Substitutions in a minibinder against a SnoaL-like protein

The binder covered a surface of the SnoaL-like domain-containing protein from Thalassotalea where a helix lies beside several strands. Aromatic and aliphatic side chains share this surface with exposed backbone and acidic loops. All structures and outcomes described here were computed, and none was measured.

Target sequence: MLVAADINALFKRYLAGFIQQNLAEVASCYQTPCTLTTPEEMQYIVDDAQLECTLLEIFSQLSVANVAEIKVPYGSFDTINTELALVCLHWQFIDQNQQTFAEFCAFYHIELTAQGKAKIRHVISHDLSELKHLSTTINFDNI

Starting 70-residue binder: RRRRRFRIRRDVRKRLLRFFIRLYQNGILPKSFFLYAVLYDVDEDDADEEERRLRRRARRLYRRLKRRLQ

Predicted complex (target, then binder):
Amino acid sequence: MLVAADINALFKRYLAGFIQQNLAEVASCYQTPCTLTTPEEMQYIVDDAQLECTLLEIFSQLSVANVAEIKVPYGSFDTINTELALVCLHWQFIDQNQQTFAEFCAFYHIELTAQGKAKIRHVISHDLSELKHLSTTINFDNI
Amino acid sequence: RRRRRFRIRRDVRKRLLRFFIRLYQNGILPKSFFLYAVLYDVDEDDADEEERRLRRRARRLYRRLKRRLQ
């Protein structure tokens, strides 16, 4: 049964993985096949190898941007049923001069797997103006 | 009202554009989290002439490579 603690643990691990540039930890948050979608393009990721390649590309782009800090100032979720949740995060990327260089929001479709693990199935990224305040706030303290 | 923009600073946009150009020249087409933001979701009034030139080149290389890999 998918409960609030599962969502909090998943996204704390996900954010920690990005902060530490830990590919395996970030990848462990996804269930393949999965999708990553922007307003112009849907990326369908069929297996773990393709997910790894995608994450390496994202990390490379963050390095090119000279990222120094990755923050999620706000996140919230709705539990849809015992196996499904919707999450919305505000992402903030800060450079080595302590200036924000990118901000946006992302929506996540979360499924409980047959093994009882909460995993990301779909990601949709939008402009920060689309940020939603869902029923329950995610606590990112101590990250 | 038009589509909202991902907010990426000009200096960072130029760095990413140069990086993407190098990848395209080496036959690599990343499925980029930032690709949309620097190629298409741009306020041209905030761009300087160097950025506009980089974007035109990047778009041309991107289209050519994407077609070849399809």
């Amino acid at each position: 049964m998918l409960v609030a603690a599962d969502i909090n643990a998943l996204f704390k691990r996900y954010l920690a993985g990005f902060i530490q540039q830990n590919l395996a930890e970030v990848a462990s948050c996804y269930q393949t096949p999965c999708t990553l979608t922007t307003p112009e393009e849907m990326q369908y990721i069929v297996d773990d190898a393709q997910l790894e390649c995608t994450l390496l590309e994202i990390f490379s782009q963050l390095s090119v941007a000279n990222v120094a800090e990755i923050k999620v100032p706000y996140g919230s979720f709705d539990t849809i049923n015992t196996e499904l949740a919707l999450v919305c995060l505000h992402w903030q990327f800060i450079d080595q001069n302590q200036q924000t260089f990118a901000e946006f929001c992302a929506f996540y479709h979360i499924e409980l797997t047959a093994q009882g693990k909460a995993k990301i199935r779909h990601v949709i990224s939008h402009d920060l103006s689309e940020l939603k305040h869902l029923s329950t706030t995610i606590n990112f303290d101590n990250i | 009202r038009r589509r909202r923009r991902f907010r990426i600073r000009r200096d960072v946009r130029k760095r990413l554009l140069r990086f993407f150009i190098r990848l395209y020249q080496n036959g690599i087409l990343p499925k980029s989290f930032f690709l949309y933001a620097v190629l298409y979701d741009v306020d041209e009034d905030d761009a300087d002439e160097e950025e506009r030139r980089l974007r035109r080149r990047a778009r041309r290389l991107y289209r050519r490579l994407k077609r070849r890999l399809q």

The first variant, F33→P, ranked about the same as the starting design and was not kept. In the binder's second helix, F33 had rested on the target's F104. Proline held that contact and added the target's S125, while binder K31 traded a backbone hydrogen bond to target E57 for a salt bridge with target E41.

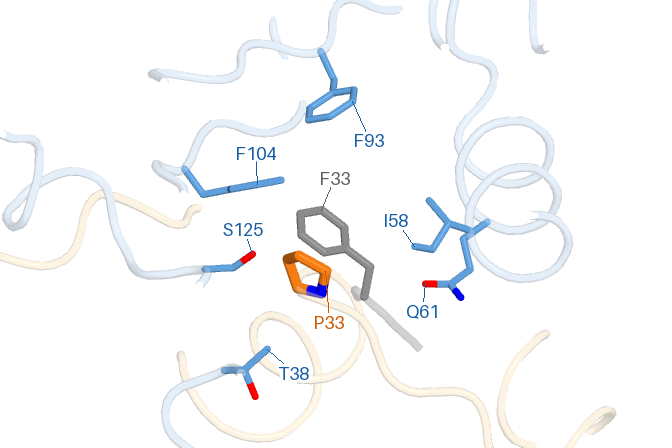
F33→P near target F104 and S125, with the old side chain in gray, the new one in orange and target residues in blue. Throughout, dashed lines are the polar contacts of just the one model drawn; the text follows the consensus of the predictions, so the two can differ.

L16→K made predicted affinity far lower. In the binder's first helix, L16 had lain against the target's Q61 and V64, but with lysine the binder could not be placed reliably. A charge was probably poorly tolerated where leucine had covered nonpolar surface.

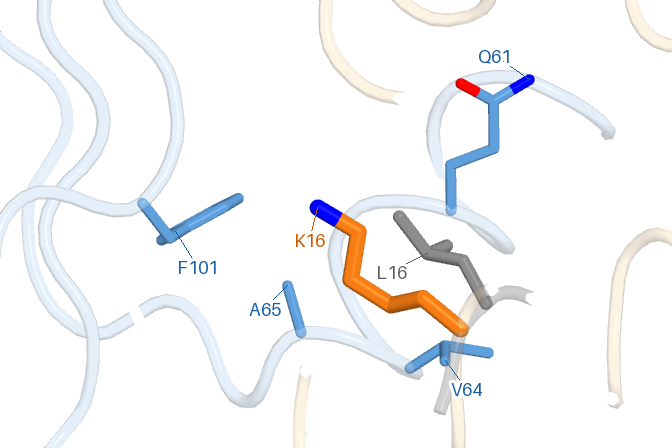
L16→K beside target Q61 and V64.

F33→L left the ranking essentially unchanged. Leucine met the target's F104 as phenylalanine had, suggesting that this contact did not require an aromatic ring.

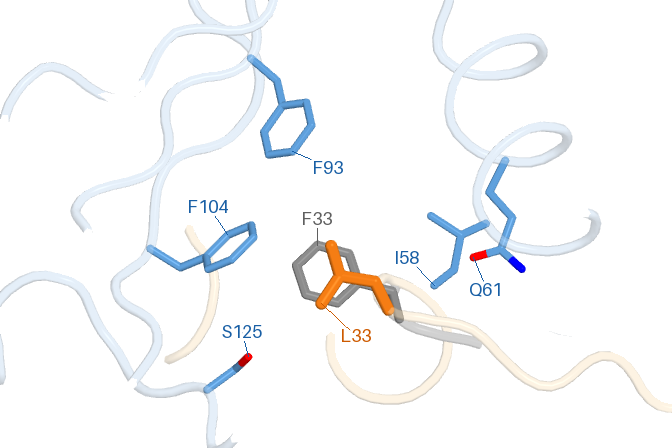
F33→L near target F104.

R7→Y was predicted to strengthen binding and became the best design so far. In the binder's N-terminal loop, arginine had only grazed the target strand running from F101 to E103. Tyrosine settled against target F101 and A102, and its backbone formed a hydrogen bond with that of target E103. The flat ring may have held the loop against the strand better than a flexible arginine could.

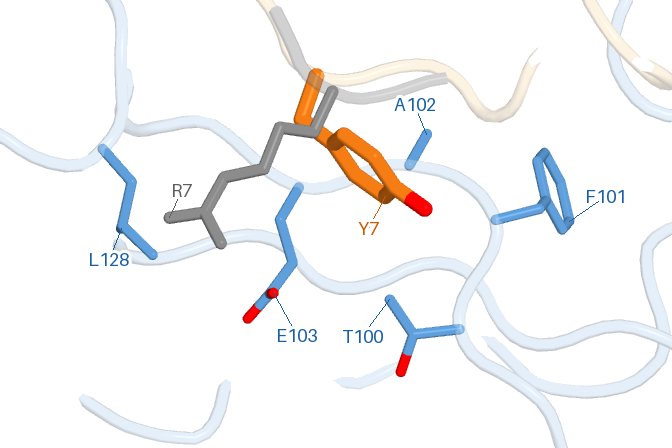
R7→Y alongside target F101, A102 and E103.

With Y7 in place, P30→M made no appreciable difference. Methionine reached from the loop between the binder's first two helices onto the target's E57 and Q61, which proline had only brushed in this design. Extra contact with these polar residues apparently offered little.

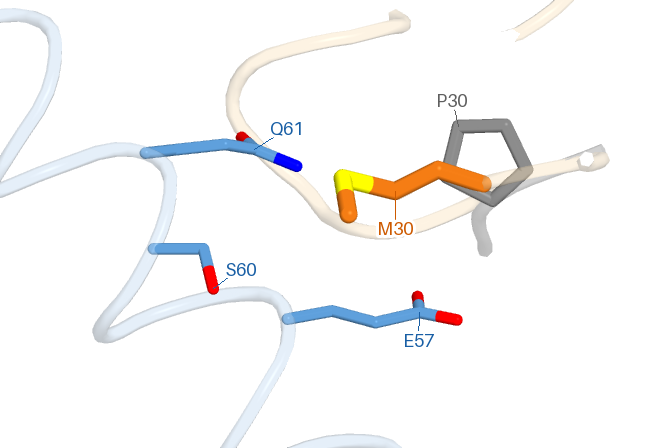
P30→M near target E57 and Q61.

F33→P, now on the Y7 background, ranked better and was carried forward. Proline kept phenylalanine's contacts with the target's F104 and S125 but gave up T38. Among other shifts, binder Y7 gained target T100, and binder F19 gained target S60 and Q61. Proline often suits the start of a helix and may have steadied this one, although the contacts did not clearly explain why it helped only in this background.

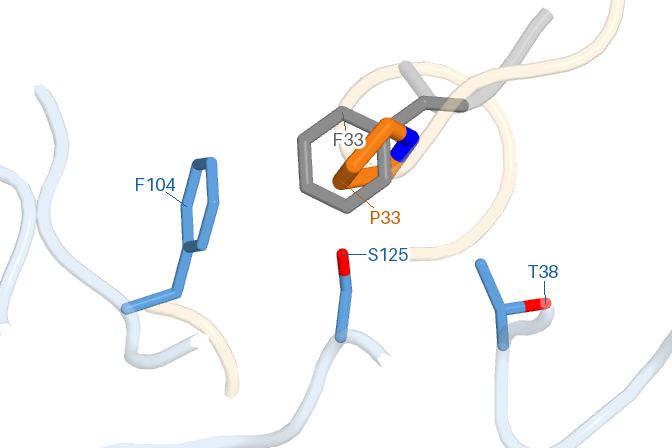
F33→P among target T38, F104 and S125.

Together, L16→V and P33→E ranked far worse than the best design so far. The shorter valine lost leucine's contact with the target's Q61 and scarcely reached V64. Glutamate left the target's F104 and S125 for T38. Either loss of packing could have been responsible.

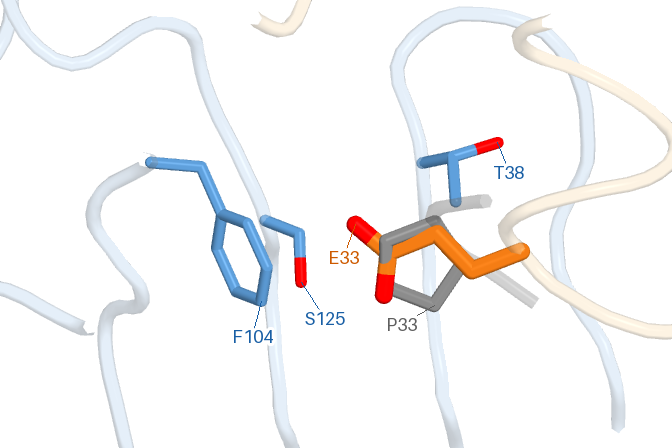
P33→E near target T38, F104 and S125.

Predicted affinity was also far lower with Y7→R and L16→D, and no reliable pose emerged. The pair removed the ring lying along target T100 to E103 and put a charge in place of the leucine on target Q61. The starting design had held a pose with R7, so suspicion fell more on aspartate, though it was not tested alone.

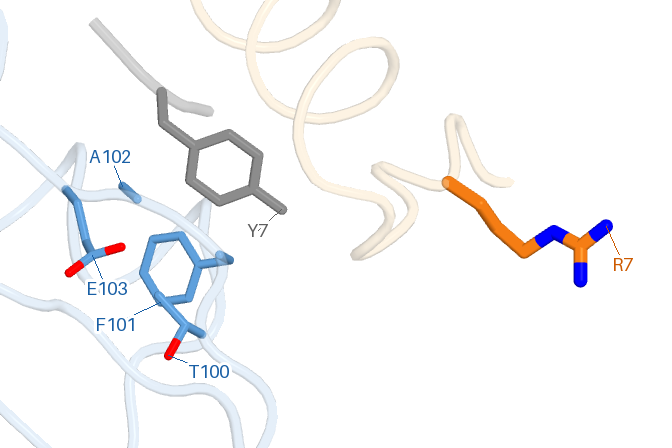
Y7→R beside target T100 to E103, with the variant laid onto the earlier design's pose.

R4→K ranked on a par with the best design so far. Near the binder's N terminus, arginine had touched the target's S129, whereas lysine only skimmed S129 and D127. That contact seemed dispensable.

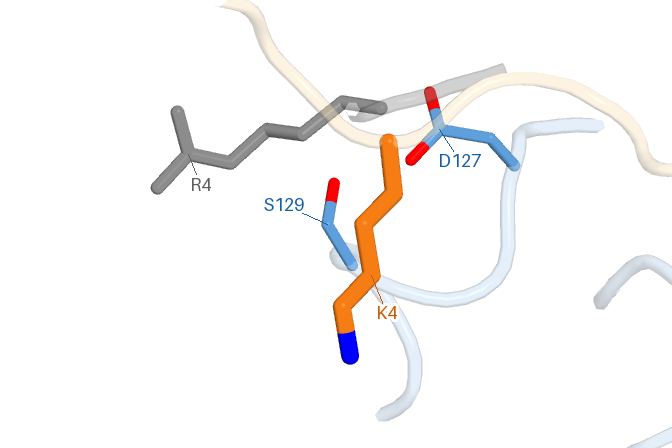
R4→K near target D127 and S129.

F19→Y had little effect on predicted affinity. From the binder's first helix, the ring still covered the target's Q61 and V64, though no longer S60. The added hydroxyl brought no evident benefit.

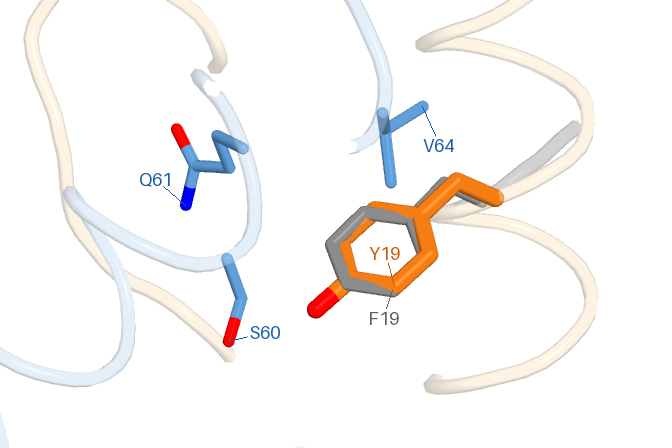
F19→Y against target S60, Q61 and V64.

L35→Y was predicted to weaken binding. In the binder's second helix, leucine had made only glancing contact with the target's Q61. Tyrosine leaned on target E41 and formed a hydrogen bond with it, while binder F19 slipped off target S60. The new bond may not have repaid the cost of accommodating a larger side chain and stripping water from glutamate.

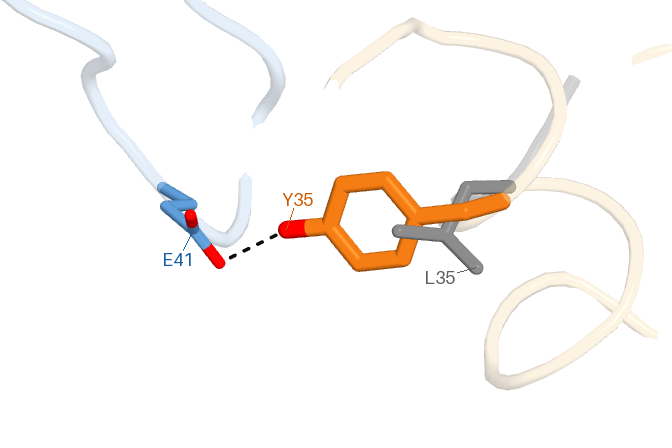
L35→Y beside target E41.

The combination of Y7→R and L16→V ranked far worse. With tyrosine gone from the target's strand and leucine gone from its helix, the binder had no dependable pose. Weakening both sites at once was a plausible cause, but their shares could not be separated.

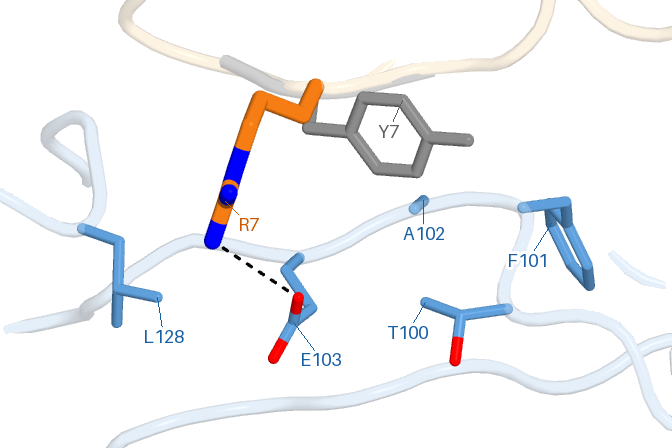
Y7→R near target T100 to E103 and L128.

K66→L left predicted affinity about level. Lysine in the binder's third helix had formed a salt bridge with the target's E41, and leucine made no lasting contact. The bridge probably contributed little, as is common for charge pairs exposed to water.

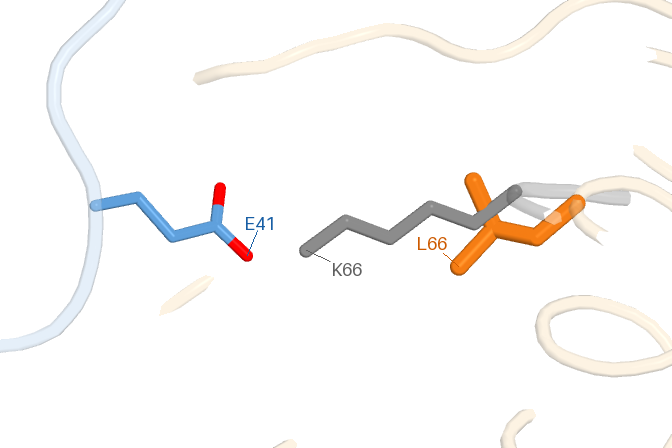
K66→L near target E41.

With Y7→H, predicted affinity was far lower. Histidine preserved the backbone hydrogen bond to the target's E103 but lost tyrosine's packing along target T100 to E103. This single substitution suggested that the hydrogen bond was not enough, and that the larger, less polar ring mattered.

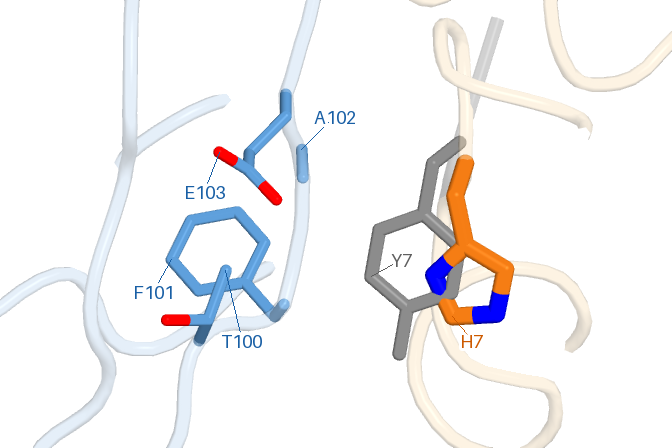
Y7→H alongside target T100 to E103.

A variant carrying R5→S and Y36→F ranked worse. In the binder's N-terminal loop, serine was as marginal to the target's D127 as arginine had been. In the second helix, phenylalanine kept target T38 and E40 but lost P39. Binder P33 also came off target F104, and binder Y40 off target E40. The missing hydroxyl may have mattered, but so may the lost positive charge near an acidic residue.

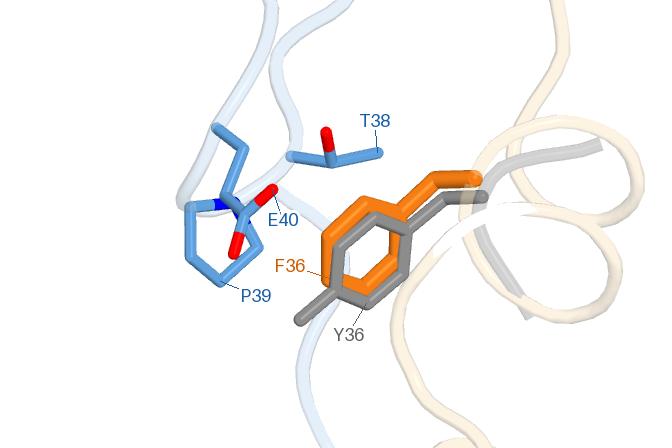
Y36→F beside target T38, P39 and E40.

R4→G with K31→F gave higher predicted affinity and became the best design so far. Glycine gave up arginine's contact with the target's S129. In the loop before the binder's second helix, K31 had formed a salt bridge with target E41 and touched Q43. Phenylalanine instead spread across the target's L36, T37, T38, E41, M42 and Q43. Covering that strand surface was the likelier source of the gain, although neither substitution was tried alone.

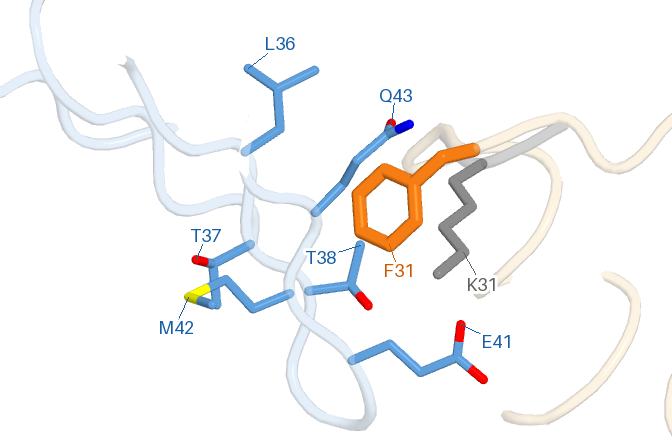
K31→F against target L36 to T38 and E41 to Q43.

I8→V did not noticeably change the ranking and was not kept. Both side chains, in the binder's N-terminal loop, stayed at the fringe of the target's F101 and A102. Binder L16 regained contact with target V64, without a clear benefit.

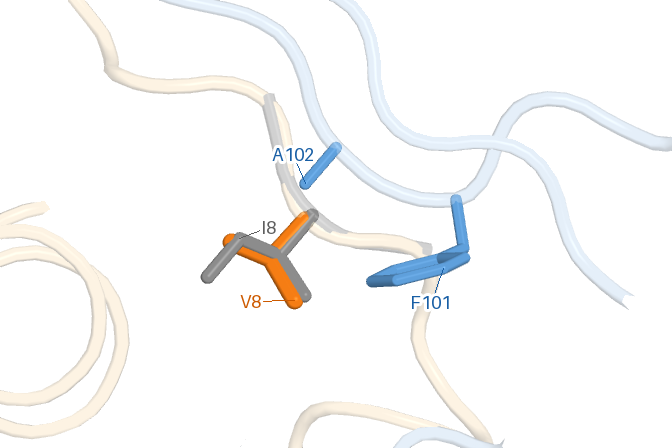
I8→V near target F101 and A102.

The best design overall carried R4→G, R7→Y, K31→F and F33→P, and ranked far better than the start, with a confidently predicted interface.

Final sequence: RRRGRFYIRRDVRKRLLRFFIRLYQNGILPFSPFLYAVLYDVDEDDADEEERRLRRRARRLYRRLKRRLQ

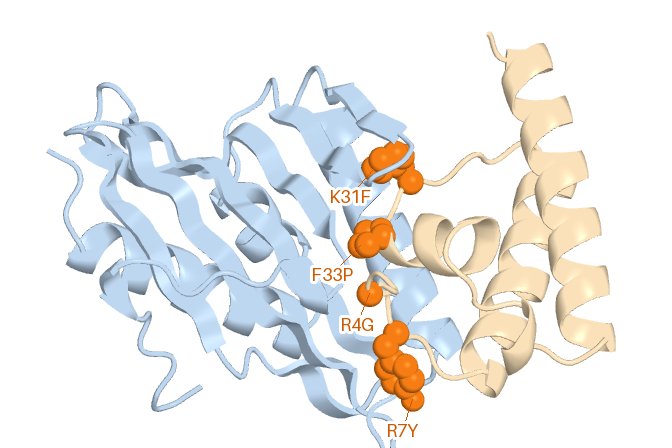
The final complex, with the target in pale blue, the binder in pale orange and side chains that differ from the start as orange spheres.

For this target, the predictions favored close packing on both the strands and the neighboring helix. On the strands, they favored tyrosine at binder position 7, lying along target T100 to E103 and pairing with its backbone. They also favored phenylalanine at binder position 31, over target L36 to T38 and E41 to Q43, with the caveat that it arrived alongside G4. Proline at binder position 33 suited target F104 and S125 once Y7 was present. On the helix around target Q61 and V64, leucine was preferred at binder position 16, and either phenylalanine or tyrosine served at 19. Binder F6 and F34 on target F104, V12 on target A65 and F101, and R9 paired with target D95 also supported the modelled interface, but were never varied.

The predictions argued against a charged residue at binder position 16, histidine or arginine at 7, and tyrosine at 35. Valine at 16, glutamate at 33, serine at 5 and phenylalanine at 36 appeared only in unfavorable pairs, so they remained suspect without individual blame. Polar contacts with target E41 brought no evident advantage, and the predictions pointed instead to uncharged side chains that fit closely against the surface.